Substitutions in a minibinder against a putative pre-16S rRNA nuclease

The starting design was a 91-residue minibinder that set its strands and second helix against a putative pre-16S rRNA nuclease from unclassified Cyanobacteriota. All structures and binding changes described here were computed, and none was observed experimentally.

Target sequence, possibly one domain of the protein: MTVPSHRGGVSVSRLLGLDYGKKRIGLALSDPLGMFATGLVTVEGRSEADRLSQVVAVVREHEVGHVVVGLPMRTDGGQGALVPDIRKFIKRLQAEVSVGVSWEDERYTSQVAEQALRAAGKKPSRDKGLVDKTAAALILQQYLDRLSAT

Starting binder sequence: MSLREEARRAFEEAKALVGPDWSSFRASEEAIVFEFRESSPSSGEGGRSHFWFILDKGRAVVFMETSDPKMREKFERLLRRFKRLYLRVRR

This is the structural model for those sequences.
């Protein structure tokens, strides 16, 4: 007996968490039920075009319908230095794929990611890619938790 | 029932789901960590399969790496099993 695929006729799009960096972009993906965010991959390349191409491939492979982007605000409430770069990147992404975008405050997510990884016995200073995709997962989880709270 | 006892029960259920070739459960005073790493290579690229579920200060951090669709399905079933534990800790 084959297990039927999702038969409701309703597309269950995945959500992608995105932790932008100039060198590396951390990515996380929602589970099919939208309960948990999981770190997926950290993309890197020598150019923004390389990183964009990899993110586009991820969006297409996983049929992502919505991207949750970390917004690096300063603790005084001002915009972080990367915000213009992030907006430009997202504009380019939306030109390549059809996705909605939401923004999440990420002022402390890298710090929280490092703390959780250390508690798990990992050495974040030795694996920046792991930190990046963990931070992307925290960004996306924050968004998912707000949706479930209603 | 203590959180540690509940976590150990959840770990044993998870082990049954992923199979006997998977092992790792860690608990520290600061966090509970479920880590499933393939103990021996499987055919194809499945030897890189790795799953973490970390509960730390009421937050869940999940990491899932696999190129094997069958293993991805198993990891997603693990997430459904851990949902009850997360909902208790989150509150």
């Amino acid at each position: 007996m084959t297990v039927p695929s999702h038969r409701g006729g309703v597309s269950v799009s995945r959500l992608l968490g995105l932790d932008y960096g100039k060198k590396r972009i951390g990515l996380a993906l929602s589970d099919p039920l939208g309960m948990f965010a999981t770190g997926l991959v950290t993309v890197e390349g020598r150019s923004e075009a390389d990183r964009l191409s990899q993110v586009v491939a991820v969006v297409r492979e996983h049929e992502v319908g919505h991207v949750v982007v970390g917004l690096p605000m300063r603790t005084d409430g001002g915009q972080g230095a990367l915000v213009p770069d992030i907006r430009k990147f997202i504009k380019r992404l939306q030109a390549e794929v059809s996705v909605g975008v939401s923004w999440e405050d990420e002022r402390y997510t890298s710090q929280v990611a490092e703390q959780a990884l250390r508690a798990a016995g990992k050495k974040p200073s030795r694996d920046k890619g792991l930190v990046d995709k963990t931070a992307a997962a925290l960004i996306l989880q924050q968004y998912l938790d707000r949706l479930s709270a209603t | 029932m203590s959180l540690r006892e509940e976590a150990r029960r959840a770990f044993e259920e998870a082990k049954a789901l992923v199979g006997p070739d998977w092992s790792s459960f860690r608990a520290s005073e600061e966090a509970i960590v479920f880590e499933f790493r393939e103990s021996s290579p499987s055919s194809g690229e499945g030897g890189r399969s790795h799953f973490w579920f970390i509960l730390d200060k009421g937050r869940a951090v999940v990491f899932m790496e696999t190129s094997d669709p069958k293993m991805r399905e198993k990891f997603e079933r693990l997430l459904r099993r851990f949902k009850r534990l997360y909902l208790r800790v989150r509150r």

The binder's fourth strand formed backbone hydrogen bonds with target Gly39, and its strands met the target helix bearing Ala116 and Ala120. Its second helix covered target Leu33, Met35 and Phe36, flanked by salt bridges from binder Glu76 to target Arg14 and binder Arg90 to target Asp145.

Round 1 tested p.Trp52Thr + p.Arg80Met. Trp52, in the third strand, had rested against target Leu117, Lys122 and Leu130, and Arg80, in the second helix, against target Leu33. Compared with the starting design, the pair was predicted to enhance affinity, and it became the current lead. Thr52 only grazed target Lys122, Met80 met target Asp31 and Phe36, and binder Arg37 no longer lay near the like-charged Lys122. Less crowding, less repulsion or methionine's fit to a largely nonpolar loop may have helped, but neither substitution was tested alone.

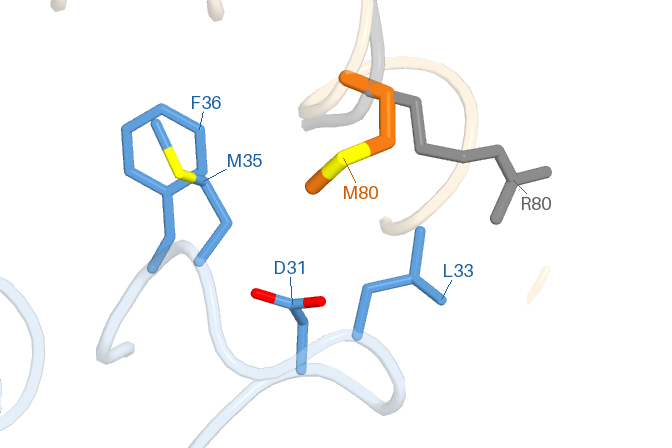
The p.Arg80Met site, with the old side chain in gray, the new in orange, and target Asp31, Leu33, Met35 and Phe36 in blue. In every panel, a dashed line is a polar contact in that particular model; the discussion ignores those that don't recur across predictions.

Round 2 introduced p.Glu30Tyr at a loop residue that had only brushed target Ala119. The predicted hold on the target became far looser. Tyr30 found no stable partner, and the contacts did not explain so large a loss.

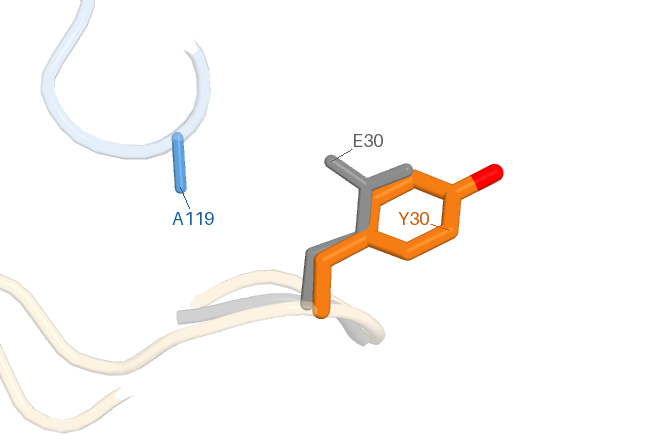
The p.Glu30Tyr site beside target Ala119.

Round 3 combined p.Phe53Leu + p.Leu79Trp, in the third strand and second helix, where both original residues had touched target Phe36. The variant was computed to be a severely impaired binder. Trp79 still reached Phe36, but Leu53 and binder Ala60 did not, and binder Val62 lost its backbone hydrogen bond to target Gly39. Shrinking one side chain while enlarging the other probably distorted the pocket around Phe36.

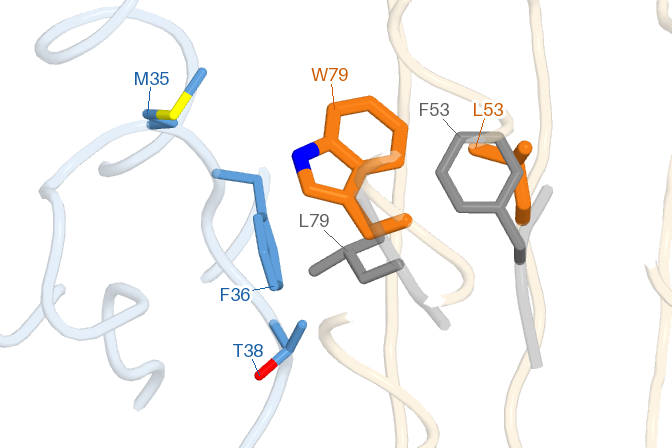
The p.Phe53Leu + p.Leu79Trp sites with target Met35, Phe36 and Thr38.

Round 4 applied p.Glu30Gln + p.Glu76Asp. Glu30 had skimmed target Ala119, while Glu76, in the second helix, had paired with target Arg14 and touched Pro32. The combination was predicted to reduce affinity relative to the current lead. Gln30 made no lasting contact, and Asp76 kept Pro32 but lost the salt bridge. Aspartate was probably too short to reach Arg14, although removing the charge at position 30 may also have mattered.

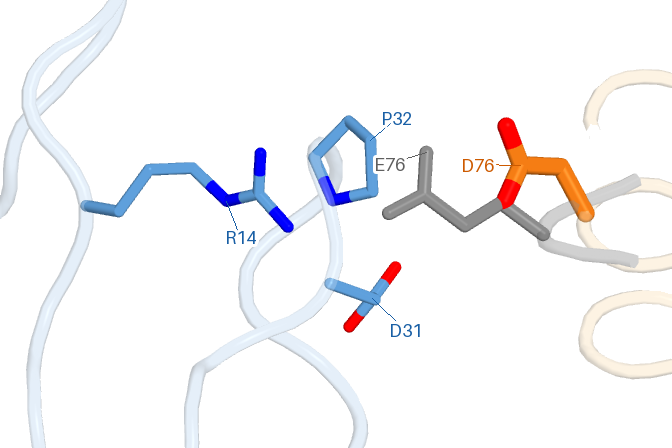
The p.Glu76Asp site with target Arg14, Asp31 and Pro32.

Round 5 examined p.Arg90Ala, near the binder's C-terminus, where the arginine had formed a salt bridge with target Asp145 and a hydrogen bond with Ser148. The modelled grip loosened greatly. Ala90 retained neither interaction, and binder Tyr86 no longer lay against Asp145, though it gained a hydrogen bond to target Gln141. The long, positive side chain appeared to anchor this end of the interface.

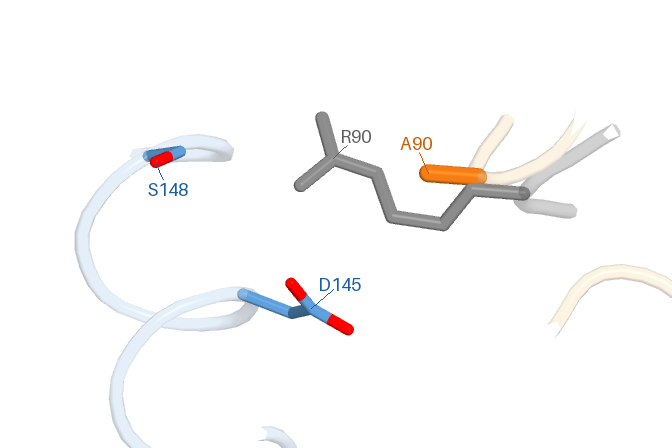
The p.Arg90Ala site with target Asp145 and Ser148.

Round 6 tested p.Phe63Val in the fourth strand, where the ring had contacted target Leu117, Leu130 and Thr134. The result was predicted to be an improved binder and replaced the current lead. Val63 touched Leu130 and Thr134 only lightly, while binder Val61 shifted from Thr134 to target Ala116. The ring may have been too bulky, and valine, which suits strands, may have let the surfaces settle together.

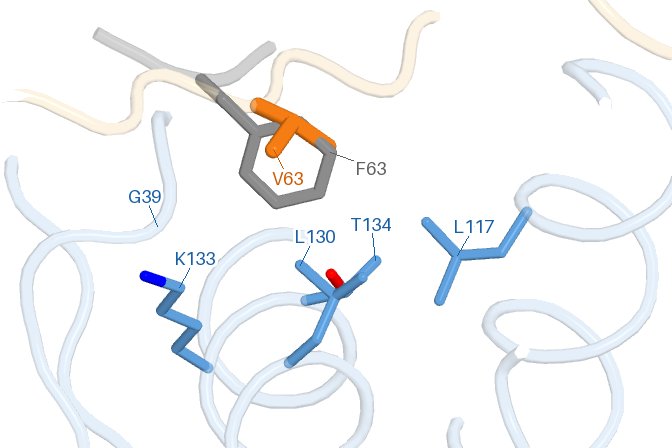
The p.Phe63Val site with target Gly39, Leu117, Leu130, Lys133 and Thr134.

Round 7 introduced p.Asp56Tyr at a third-strand residue that had made slight contact with target Gln115 and Ala116. It was predicted to enhance affinity and was carried forward. Tyr56 hydrogen-bonded to Gln115 and lay across Gln115, Ala116 and Ala119. Binder Glu65 also gained a salt bridge to target Lys122, while binder Val62 lost its backbone bond to target Gly39. The small alanines probably offered a flat surface better suited to an aromatic ring than to a short acid.

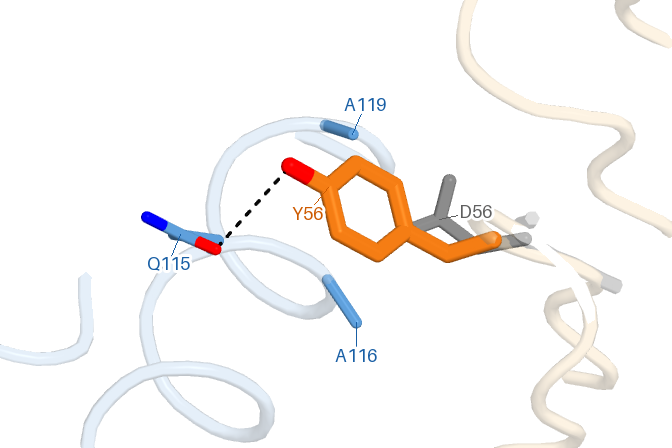
The p.Asp56Tyr site with target Gln115, Ala116 and Ala119.

Round 8 applied p.Val89Ala at the end of the second helix, where valine had no persistent target contact. The predicted hold was neither appreciably tighter nor looser, and the current lead was retained. Ala89 likewise stayed clear of the target, which probably explained the tolerance.

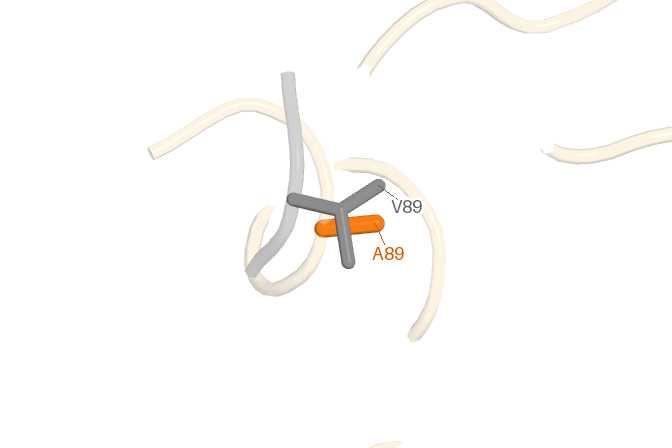
The p.Val89Ala site, with no target residue close enough to draw.

Round 9 examined p.Phe51Leu, a third-strand position that had not engaged the target. The variant was computed to be a roughly equivalent binder and was not adopted. Leu51 also lay outside the interface. Hydrogen bonds from binder Thr52 to target Lys122 and binder Arg72 to target Gly39 disappeared, suggesting that neither was essential.

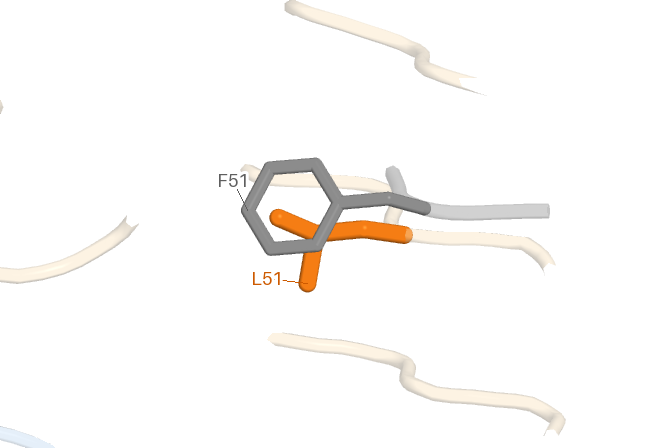
The p.Phe51Leu site, with no target residue near enough to show.

Round 10 combined p.Ile54Val + p.Arg72Met. Ile54, in the third strand, had sat against target Ala116 and Ala120, and Arg72, in the second helix, had hydrogen-bonded to target Thr38 and the Gly39 backbone. The pair was predicted to preserve affinity, leaving the current lead in place. Val54 only skimmed the alanines, Met72 made no consistent contact, and binder Glu35 lost its salt bridge to target Lys122. Valine may have kept enough nonpolar character, and the Arg72 bonds seemed dispensable, although opposing effects could have cancelled.

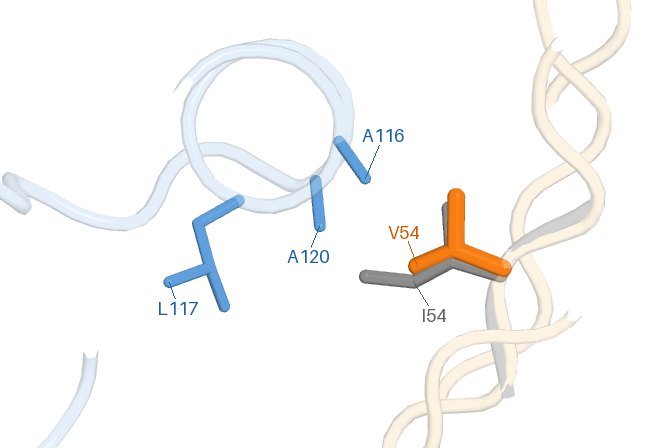
The p.Ile54Val site with target Ala116, Leu117 and Ala120.

Round 11 tested p.Ile54Lys, again replacing the isoleucine that covered target Ala116 and Ala120. The modelled hold became much looser. Lys54 scarcely reached the alanines, binder Thr52 parted from target Lys122, and binder Tyr56 from target Ala119. Because valine had also thinned the alanine contacts, the likelier cause was a positive charge placed on a nonpolar patch near Lys122.

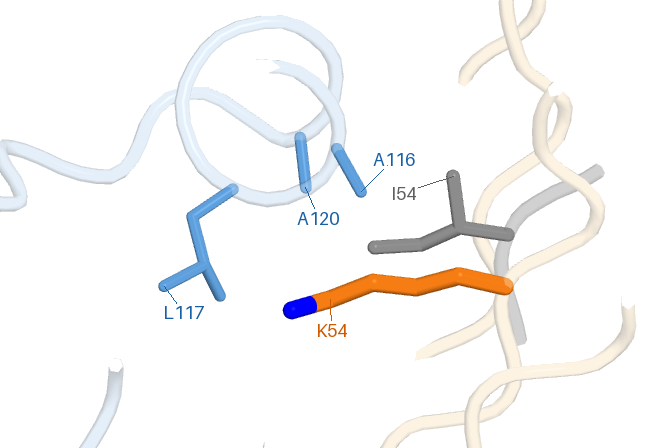
The p.Ile54Lys site with target Ala116, Leu117 and Ala120.

Round 12 introduced p.Val63Leu, where valine now rested against target Leu130. This gave a binder predicted to be about equivalent, and valine was kept. Leu63 maintained the contact, and binder Val62 regained its backbone bond to target Gly39, while binder Val61 left target Ala116. The site apparently accommodated either aliphatic side chain more readily than phenylalanine.

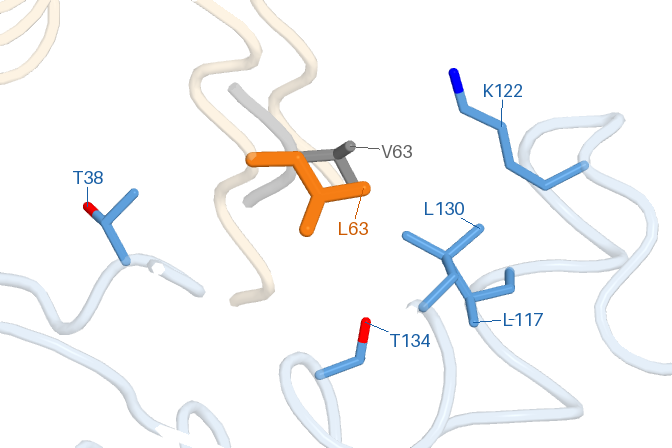
The p.Val63Leu site with target Thr38, Leu117, Lys122, Leu130 and Thr134.

Round 13 applied p.Glu35Arg, reversing a second-strand charge that had paired with target Lys122. Predicted affinity was essentially preserved, and the current lead stood. Arg35 only grazed target Ala120, and binder Thr52 lost its hold on Lys122. The salt bridge probably contributed little, as is common for exposed ion pairs.

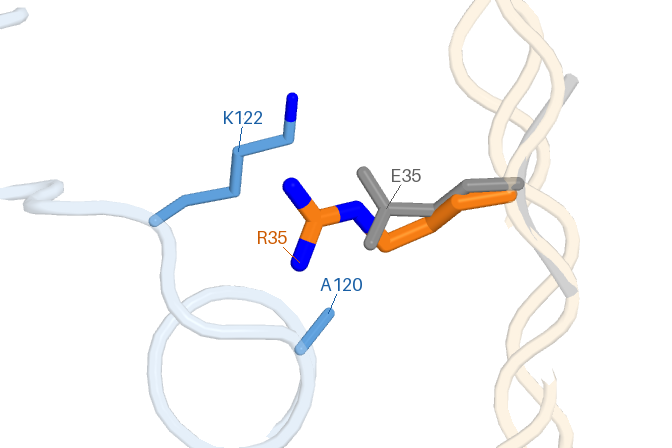
The p.Glu35Arg site with target Ala120 and Lys122.

Round 14 examined p.Ala31Val in the second strand, where alanine had lightly touched target Ala119. The computed hold stayed about the same, and the substitution was not retained. Val31 made fuller contact with Ala119, and binder Arg26 met target Ala120, but this added packing was apparently too peripheral to matter.

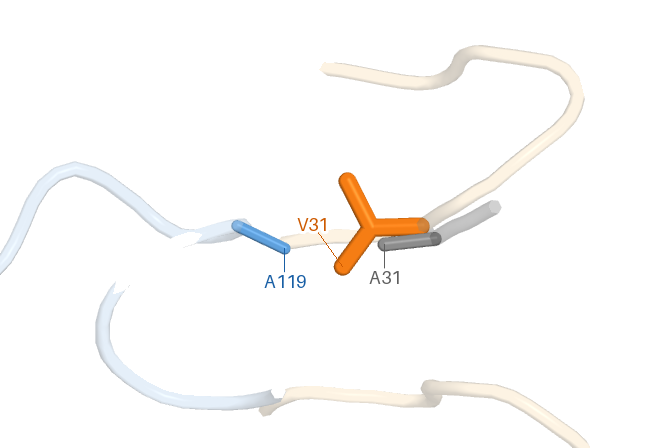
The p.Ala31Val site beside target Ala119.

Round 15 tested p.Ala31Ser at the same alanine bordering target Ala119. The variant was predicted to be a comparable binder and did not displace the current lead. Ser31 kept the faint contact, suggesting that this edge accepted small residues whether polar or not.

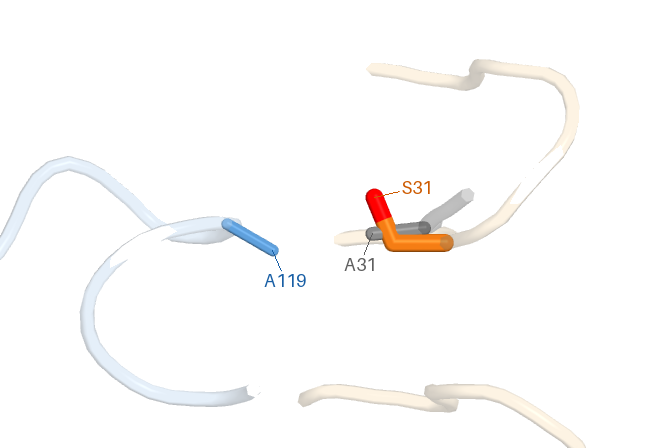
The p.Ala31Ser site beside target Ala119.

Round 16 introduced p.Arg90His, replacing the arginine that engaged target Asp145 and Ser148. It was predicted to reduce affinity and was set aside. His90 touched and hydrogen-bonded to Asp145 but lost the salt bridge and the Ser148 bond. Shorter and mostly uncharged, histidine seemed a partial substitute, consistent with a smaller penalty than alanine's.

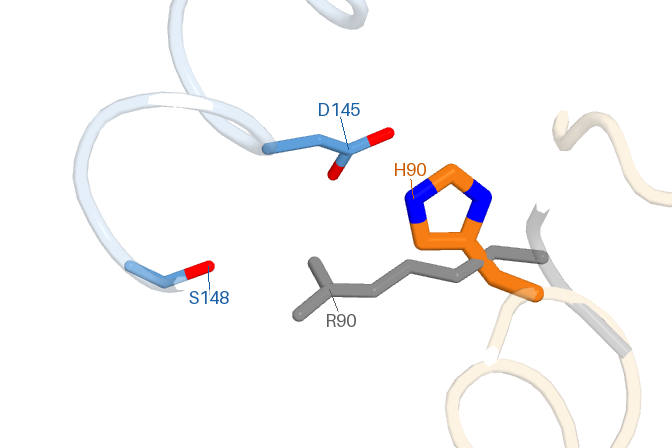
The p.Arg90His site with target Asp145 and Ser148.

The best design overall came from round 7 and carried p.Trp52Thr + p.Asp56Tyr + p.Phe63Val + p.Arg80Met. It was predicted to bind far better than the starting design, with a confidently modelled interface.

Its sequence: MSLREEARRAFEEAKALVGPDWSSFRASEEAIVFEFRESSPSSGEGGRSHFTFILYKGRAVVVMETSDPKMREKFERLLMRFKRLYLRVRR

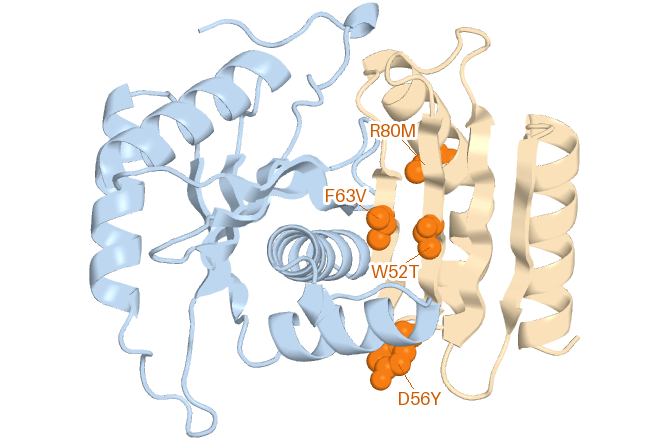
The final complex, with the target in pale blue, the binder in pale orange, and side chains that differ from the start as orange spheres.

The predictions favored nonpolar cover for target Met35 and Phe36, supplied by binder Phe53, Ala60, Leu79, Met80, Tyr86 and Leu87. Along the target's alanine-rich helix, they favored an aliphatic residue at binder position 54 and tyrosine at 56. Near target Leu130 they favored valine or leucine over phenylalanine at binder position 63, while Thr52 and Met80 were supported only as a pair. Long charged side chains suited the flanks: binder Arg90 opposite target Asp145 and, less certainly, binder Glu76 opposite target Arg14. Binder positions 31, 35, 51, 72 and 89 tolerated the substitutions tried. The predictions argued against lysine at 54, tyrosine at 30, shortening Arg90, and combining Leu53 with Trp79 around target Phe36.